Designing a minibinder for a phasin domain protein

The chemical problem at this site was how to cover a long, largely hydrophobic surface with a small protein that also needs a soluble exterior. The target was a phasin domain-containing protein from Asticcacaulis, or possibly one domain of it, whose helices offered methionines, leucines and aromatic rings interspersed with polar side chains. Every structure and outcome here was computed by comparing predicted complexes, and none was measured.

Target sequence: MADTLNPSDAIAKTEDTMNTLGNTAADAAKSTTEKGMAYGRDAMNTVRENTERMSQRSKEIGERTMSAYAQAGKQTSDMLGEVNKAMTDAYGRSLANYEDLSKQAMSVRTMEDVLALQNAAVEKMQDNMAAMTGVYSLFVSRLTAVMQPVAKQAADETRTFAA

Starting binder, 70 residues with two helices: DDELDEEIIEEVKKILSDAKNYIKKMGVFFNKFNELEAIIDGEGDEEETKEKLIEALRKILEEMEEVLEE

Predicted structure:
Amino acid sequence: MADTLNPSDAIAKTEDTMNTLGNTAADAAKSTTEKGMAYGRDAMNTVRENTERMSQRSKEIGERTMSAYAQAGKQTSDMLGEVNKAMTDAYGRSLANYEDLSKQAMSVRTMEDVLALQNAAVEKMQDNMAAMTGVYSLFVSRLTAVMQPVAKQAADETRTFAA
Amino acid sequence: DDELDEEIIEEVKKILSDAKNYIKKMGVFFNKFNELEAIIDGEGDEEETKEKLIEALRKILEEMEEVLEE
């Protein structure tokens, strides 16, 4: 109950729980397969490459739209609310994924179980990264949409005066 | 049960540690996005609110790009 009213406390309590579950499960496990680790790295590389491409475009747009941001006024509140909801949902999914992974880790007994855990971790990491990429894309898209009309209108008015 | 090899334990630790580090980074963003709502709901005047939002948005974009590039 208090956790939903105080996000900083909710984060701290959740982190303490994750640490406890993770430490307990870690005592139950060992050994890796190189295949499982390679899957994790490949998944992260794919997300990183797509994110880097979007990041270059977003950096150019973000710098221009930040300077015009103050003129967008009320539209900014709606954009921030939408992005905040998306981030809250992504964070909640990430916590649930970690909890599931930690519970599975407590049952690990064999190398076959370690491989299953690694495969589950790769799938959950892919889900987490896809959700985070979605939040970033939504954030950049909404910021651009809010700021572009203001900047374009100002430019058009300048040209009209000059003409 | 006392037959769990140290190799299994070490690999589970690596798997959970990677996942835990990602959750910690997500928690930072969760907190920063909630700070945006607090800025909007705060008592500052309009110009002060705009300056805080611009700075917070810039920092969030920068940090998200750093996390996603890892």

Each candidate was made from the best design so far, the parent, and compared with it. All mutations were in the binder.

Candidate 1. The predicted interaction between the target and the N34K variant was essentially unaffected. Asn34, in the first helix, had rested against the target's Pro7, whereas lysine only grazed the target's Asn84. Exchanging one peripheral contact for another apparently mattered little, and the parent stayed.

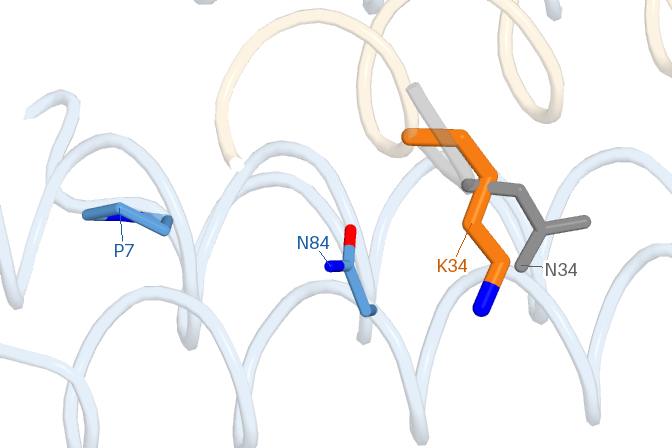
N34K near target Pro7 and Asn84, with the old side chain in gray, the new one in orange and target residues in blue. Here and below, any dashes link polar atoms that lie close in one sampled model; the text follows the consensus of the predictions, so the two can differ.

Candidate 2. With L16G, the binder was predicted to hold the target more loosely. Leu16, in the first helix, had nestled against the target's Gly22, Leu101 and Ala105, and the variant could not be placed reliably. Glycine removes that hydrophobic side chain and also destabilizes helices, either of which could explain the loss. Leucine stayed.

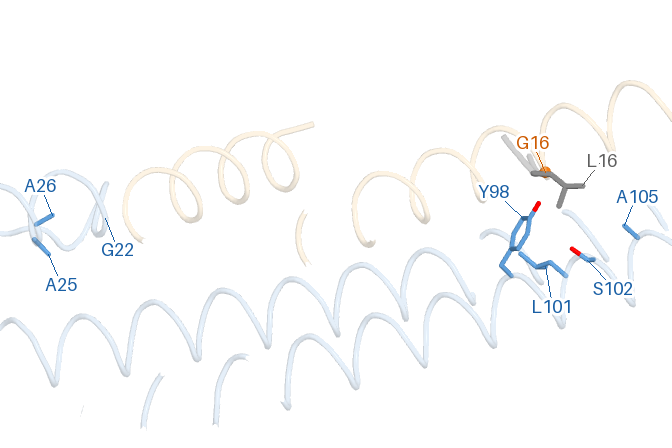
L16G with target Gly22, Tyr98, Leu101 and Ala105.

Candidate 3. The model suggested that D1S+E37S left affinity about where it was. Asp1, in the opening loop, had brushed the target's Arg109, and serine lost that touch. Position 37 made no consistent contact with either side chain. These acids seemed dispensable in this pose, and neither mutation was kept.

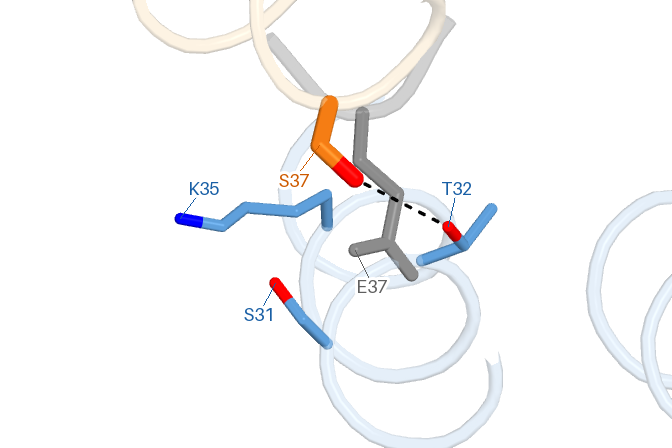
E37S near target Ser31, Thr32 and Lys35, with the old binder laid onto the new pose.

Candidate 4. V12Y+G27V gave a much worse predicted binder, with no trustworthy placement. In the first helix, Val12 had fitted against the target's Ala26, Val108 and Leu117, while Gly27 lay just within reach of its Ile11 and Tyr91. Both replacements added bulk, so crowding was plausible at either position. The pair was discarded.

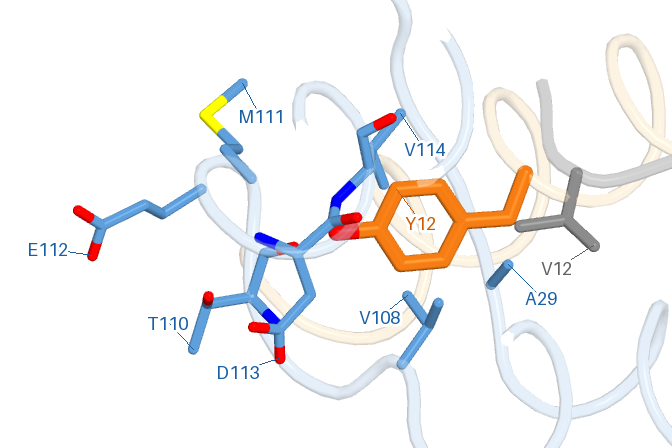
V12Y on the earlier design's pose, near target Ala29, Val108 and Val114.

Candidate 5. The predicted interaction suffered badly with I8T+I60F. Ile8 had met the target's Thr110 and Val114, and Ile60, in the second helix, had met its Phe139. One mutation made a side chain smaller and more polar, and the other introduced a rigid ring. The variant's position was too uncertain to tell their effects apart, and it was dropped.

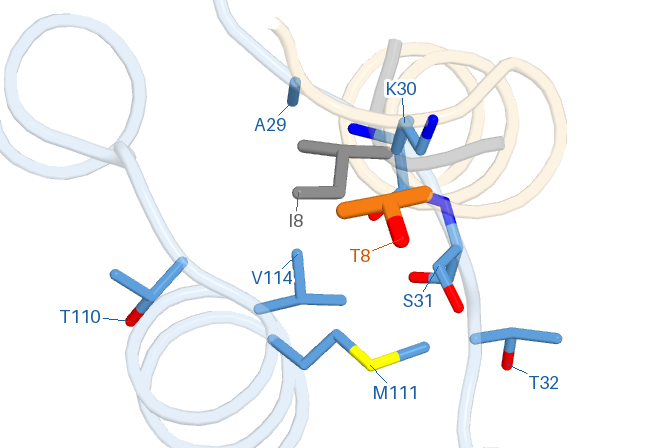
I8T on the earlier design's pose, near target Thr110, Met111 and Val114.

Candidate 6. With E6D+L61I, the model expected looser binding and found no dependable arrangement. Glu6 had only skimmed the target's Lys30, but Leu61 had lain against its Tyr136 and Phe139. Though these mutations look conservative, aspartate and isoleucine both suit helices less well than the residues they replaced, which may have contributed. The parent stayed.

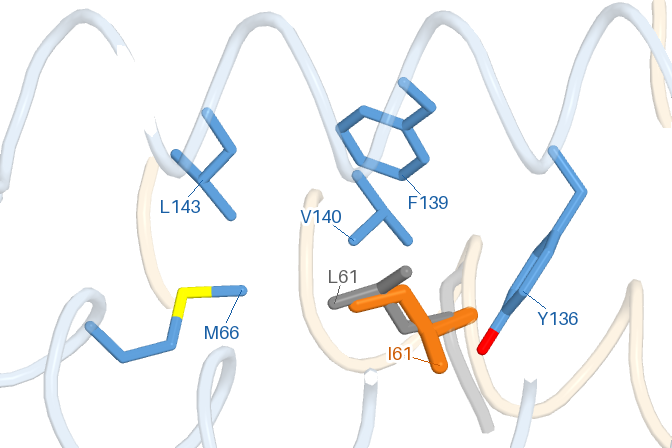
L61I on the earlier design's pose, near target Tyr136, Phe139 and Val140.

Candidate 7. The model suggested that A19H raised affinity. Ala19, midway along the first helix, had reached only the target's Tyr98. Histidine kept that contact, extended to Leu101, Ala121, Lys124 and Met125, and formed a hydrogen bond to the backbone of Ala121. Its ring appeared to fill unused space while satisfying a polar group, outweighing the lost contact between binder Leu16 and target Ala105. This became the parent.

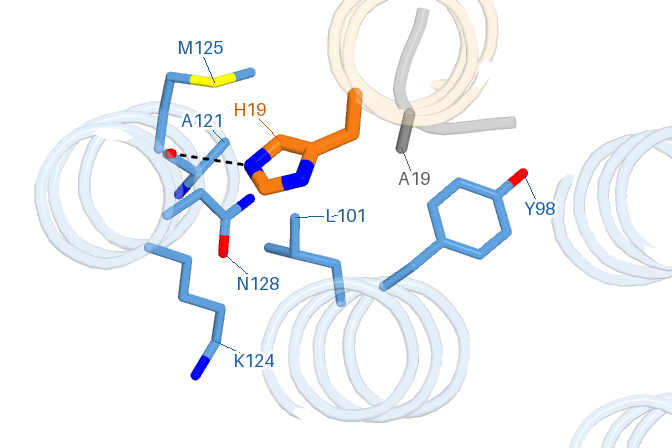
A19H among target Tyr98, Leu101, Ala121, Lys124 and Met125.

Candidate 8. L16F+F33Q made a far poorer predicted binder, whose placement was unreliable. Leu16 had contacted the target's Gly22, Tyr98 and Leu101, and Phe33, further along the same helix, its Asn84. A ring may have been too bulky at 16, or glutamine may have given up needed hydrophobic surface at 33. Neither was kept.

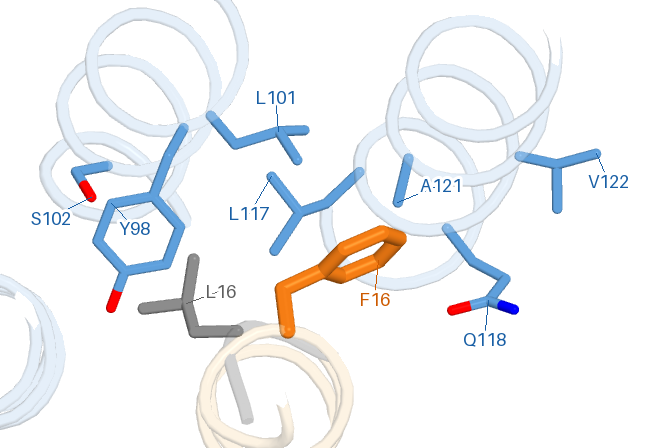
L16F on the earlier design's pose, near target Tyr98, Leu101 and Leu117.

Candidate 9. The modelled interaction was about the same with F30L. In the first helix, leucine retained phenylalanine's contacts with the target's Met87, Thr88 and Tyr91 but lost Ile11. The binder shifted, gaining some contacts and shedding others. An aromatic ring thus seemed optional here, although the parent kept it.

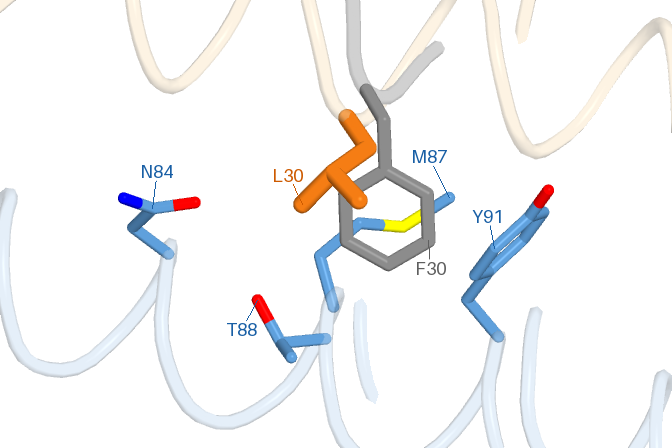
F30L against target Met87, Thr88 and Tyr91, with the old binder laid onto the new pose.

Candidate 10. With D1S+I8G, the binder was predicted to grip more tightly. Ser1 brushed the target's Met111 instead of Arg109, and Gly8 traded isoleucine's packing against Thr110 and Val114 for glancing contacts with Met111 and Val114. Meanwhile, binder Asp2 gained a backbone-to-backbone hydrogen bond with Met111, despite nearing the like-charged Glu112, and binder Leu4 reached Val108. Removing bulk may have let the binder's tip settle against this target loop. Both mutations were carried forward.

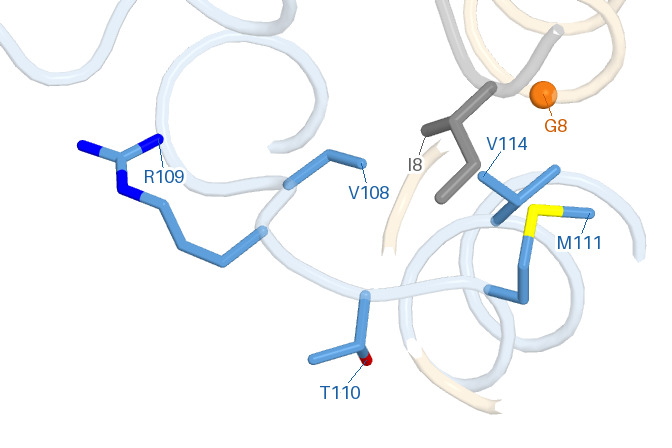
I8G beside target Val108, Thr110, Met111 and Val114.

Candidate 11. The model put affinity far lower for L16Y+I23V+I60Y. Tyr16 reached the target's Ala25 and Ser102 but lost Leu101. Ile23 had touched its Met18, Tyr91, Ser94, Leu95 and Tyr98, of which valine kept only Met18. Tyr60 added Met87 to its contact with Phe139. The new rings may have disturbed the fit along the first helix, but no single cause was isolated, and the parent stayed.

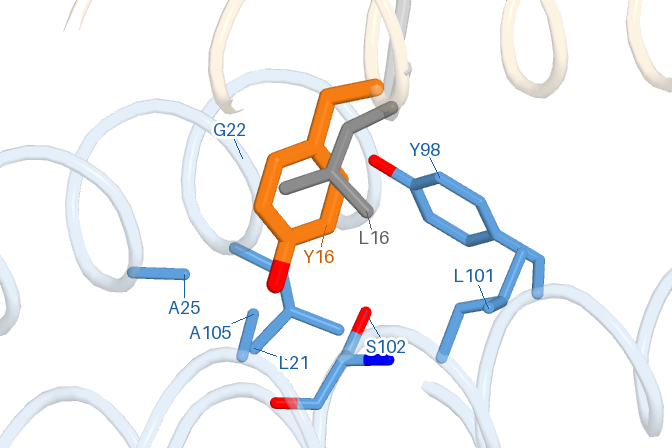
L16Y with target Gly22, Ala25, Tyr98, Leu101 and Ser102.

Candidate 12. E11L+R58L brought no real change in predicted binding. Leu11 kept glutamate's contact with the target's Val114 but lost Gln118 and the hydrogen bond to it. In the second helix, Leu58 sat firmly against the target's Leu143 and Met147, which arginine had only grazed. A loss and a gain may have cancelled, and the pair was set aside.

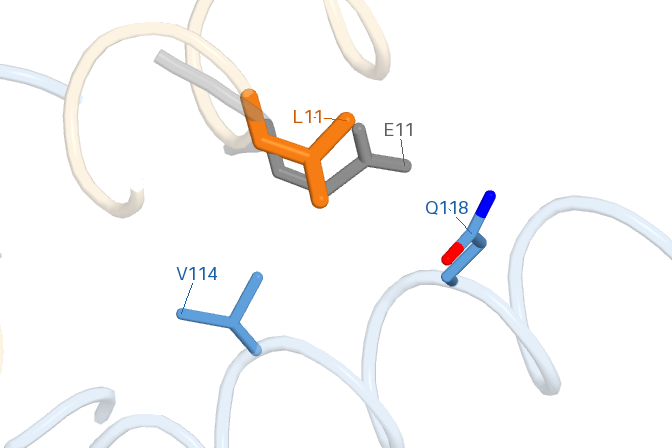
E11L beside target Val114 and Gln118.

Candidate 13. The predicted interaction deteriorated sharply with D5L+L16M+F33Y. Leu5 made fuller contact than aspartate with the target's Met111. Met16 lost Gly22 and Ala105 and gained Ser102, while Tyr33 kept Leu80 and Val83, exchanged Asn84 for Phe139 and lost a backbone hydrogen bond to Tyr69. The binder shifted, breaking the bond between its Asp2 and Met111. That displacement may have cost more than the new contacts supplied, and all the mutations were discarded.

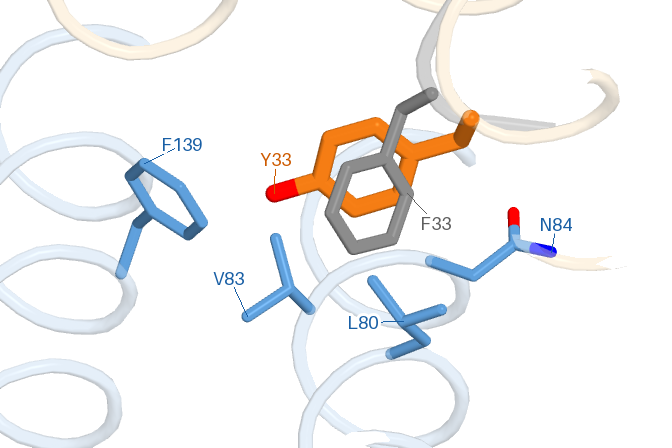
F33Y near target Leu80, Val83, Asn84 and Phe139, with the old binder laid onto the new pose.

Candidate 14. With K13Y+I23T+R58L, the model expected tighter binding. Position 13 moved from the target's Ala26 to its Tyr39, pairing aromatic side chains. Thr23 kept Ser94, Leu95 and Tyr98 while releasing Met18 and Tyr91, and Leu58 settled against Leu143. Binder Ile15, Tyr22 and Phe29 also gained contacts, but the same gains had appeared in candidate 11, so they could not explain the improvement alone. The set became the parent, with credit unresolved.

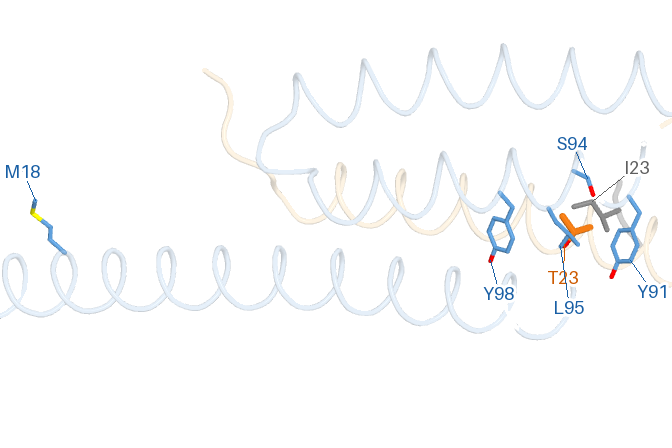
I23T among target Met18, Tyr91, Ser94, Leu95 and Tyr98.

Candidate 15. The model suggested that K50L+L53I+L61K, all in the second helix, increased affinity. Lys50 had grazed the target's Thr76, whereas leucine covered Ala72, Gly73 and Thr76. Ile53 touched Leu80 more lightly than leucine had. Lys61 lost Tyr136 but kept Phe139 and Val140 and formed a salt bridge with the target's Glu34. Lysine's hydrocarbon stem and charged tip plausibly suited that mixed setting. The binder also shifted, bringing its Glu37 and Ile40 against Leu80 and Thr76, respectively. These mutations were carried forward together.

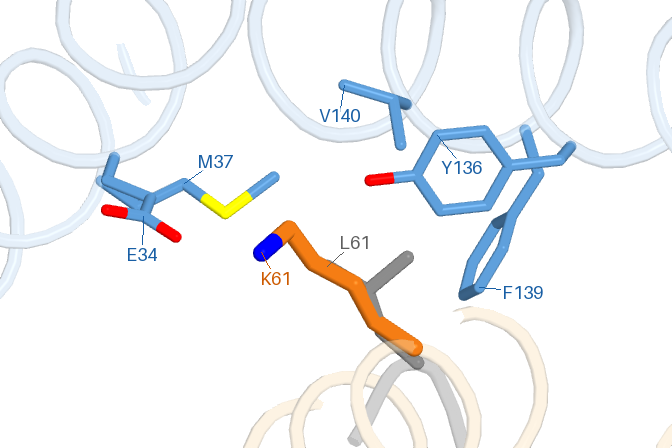
L61K near target Glu34, Tyr136, Phe139 and Val140, with the old binder laid onto the new pose.

Candidate 16. I40T+E47P+I60V left predicted binding much as before. Thr40 kept the target's Thr76 and Ser77 and added Leu80, and Pro47, near the start of the second helix, added Met66 to Tyr69. Val60 retained only a faint contact with Phe139. Small gains and losses seemed to balance, and the parent stayed.

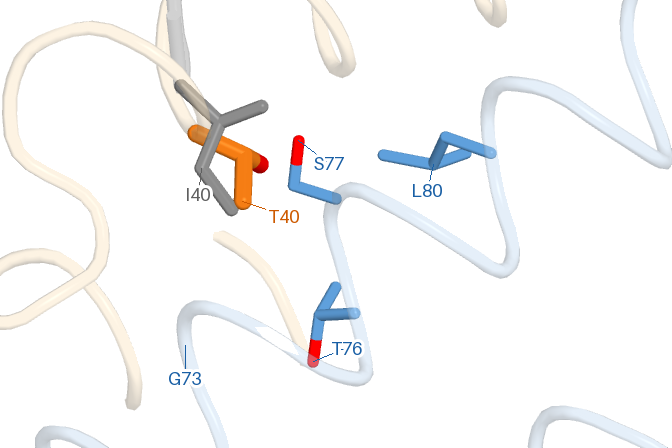
I40T near target Gly73, Thr76, Ser77 and Leu80.

The best design was candidate 15, which carried D1S+I8G+K13Y+A19H+I23T+K50L+L53I+R58L+L61K. It had a confidently modelled interface and was predicted to bind far better than the start.

Final sequence: SDELDEEGIEEVYKILSDHKNYTKKMGVFFNKFNELEAIIDGEGDEEETLEKIIEALLKIKEEMEEVLEE

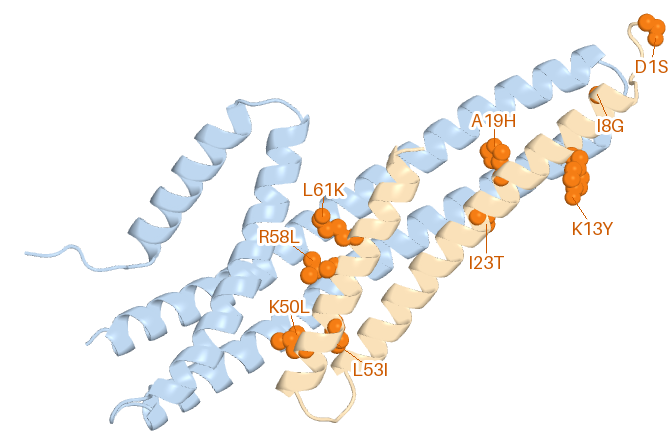
The final complex, with the target in pale blue, the binder in pale orange and side chains that differ from the start as orange spheres.

The predictions favored continuous hydrophobic contact along both binder helices. In the first, Val12, Ile15 and Leu16 covered the target's Leu117, Leu101 and Ala105, while Tyr22, Met26, Phe29, Phe30 and Phe33 continued across its Met125, Tyr91, Met87 and Val83. In the second, Leu50 covered a patch of small residues, and Leu57, Ile60, Met64 and Leu68 lined the stretch from target Met132 to Leu143.

They also favored polar groups with partners. The clearest case was histidine at 19, filling space and bonding to the target's Ala121 backbone. Lysine at 61 near target Glu34, threonine at 23 near Ser94, and glycine at 8, with the binder's tip bonded to Met111, were supported only as parts of combinations.

The predictions argued against replacing Leu16, since every variant that did so fared worse. Rings at 12 or 60, a larger residue at 27 and departures from Phe33 also warranted caution, although each was tested only alongside other mutations.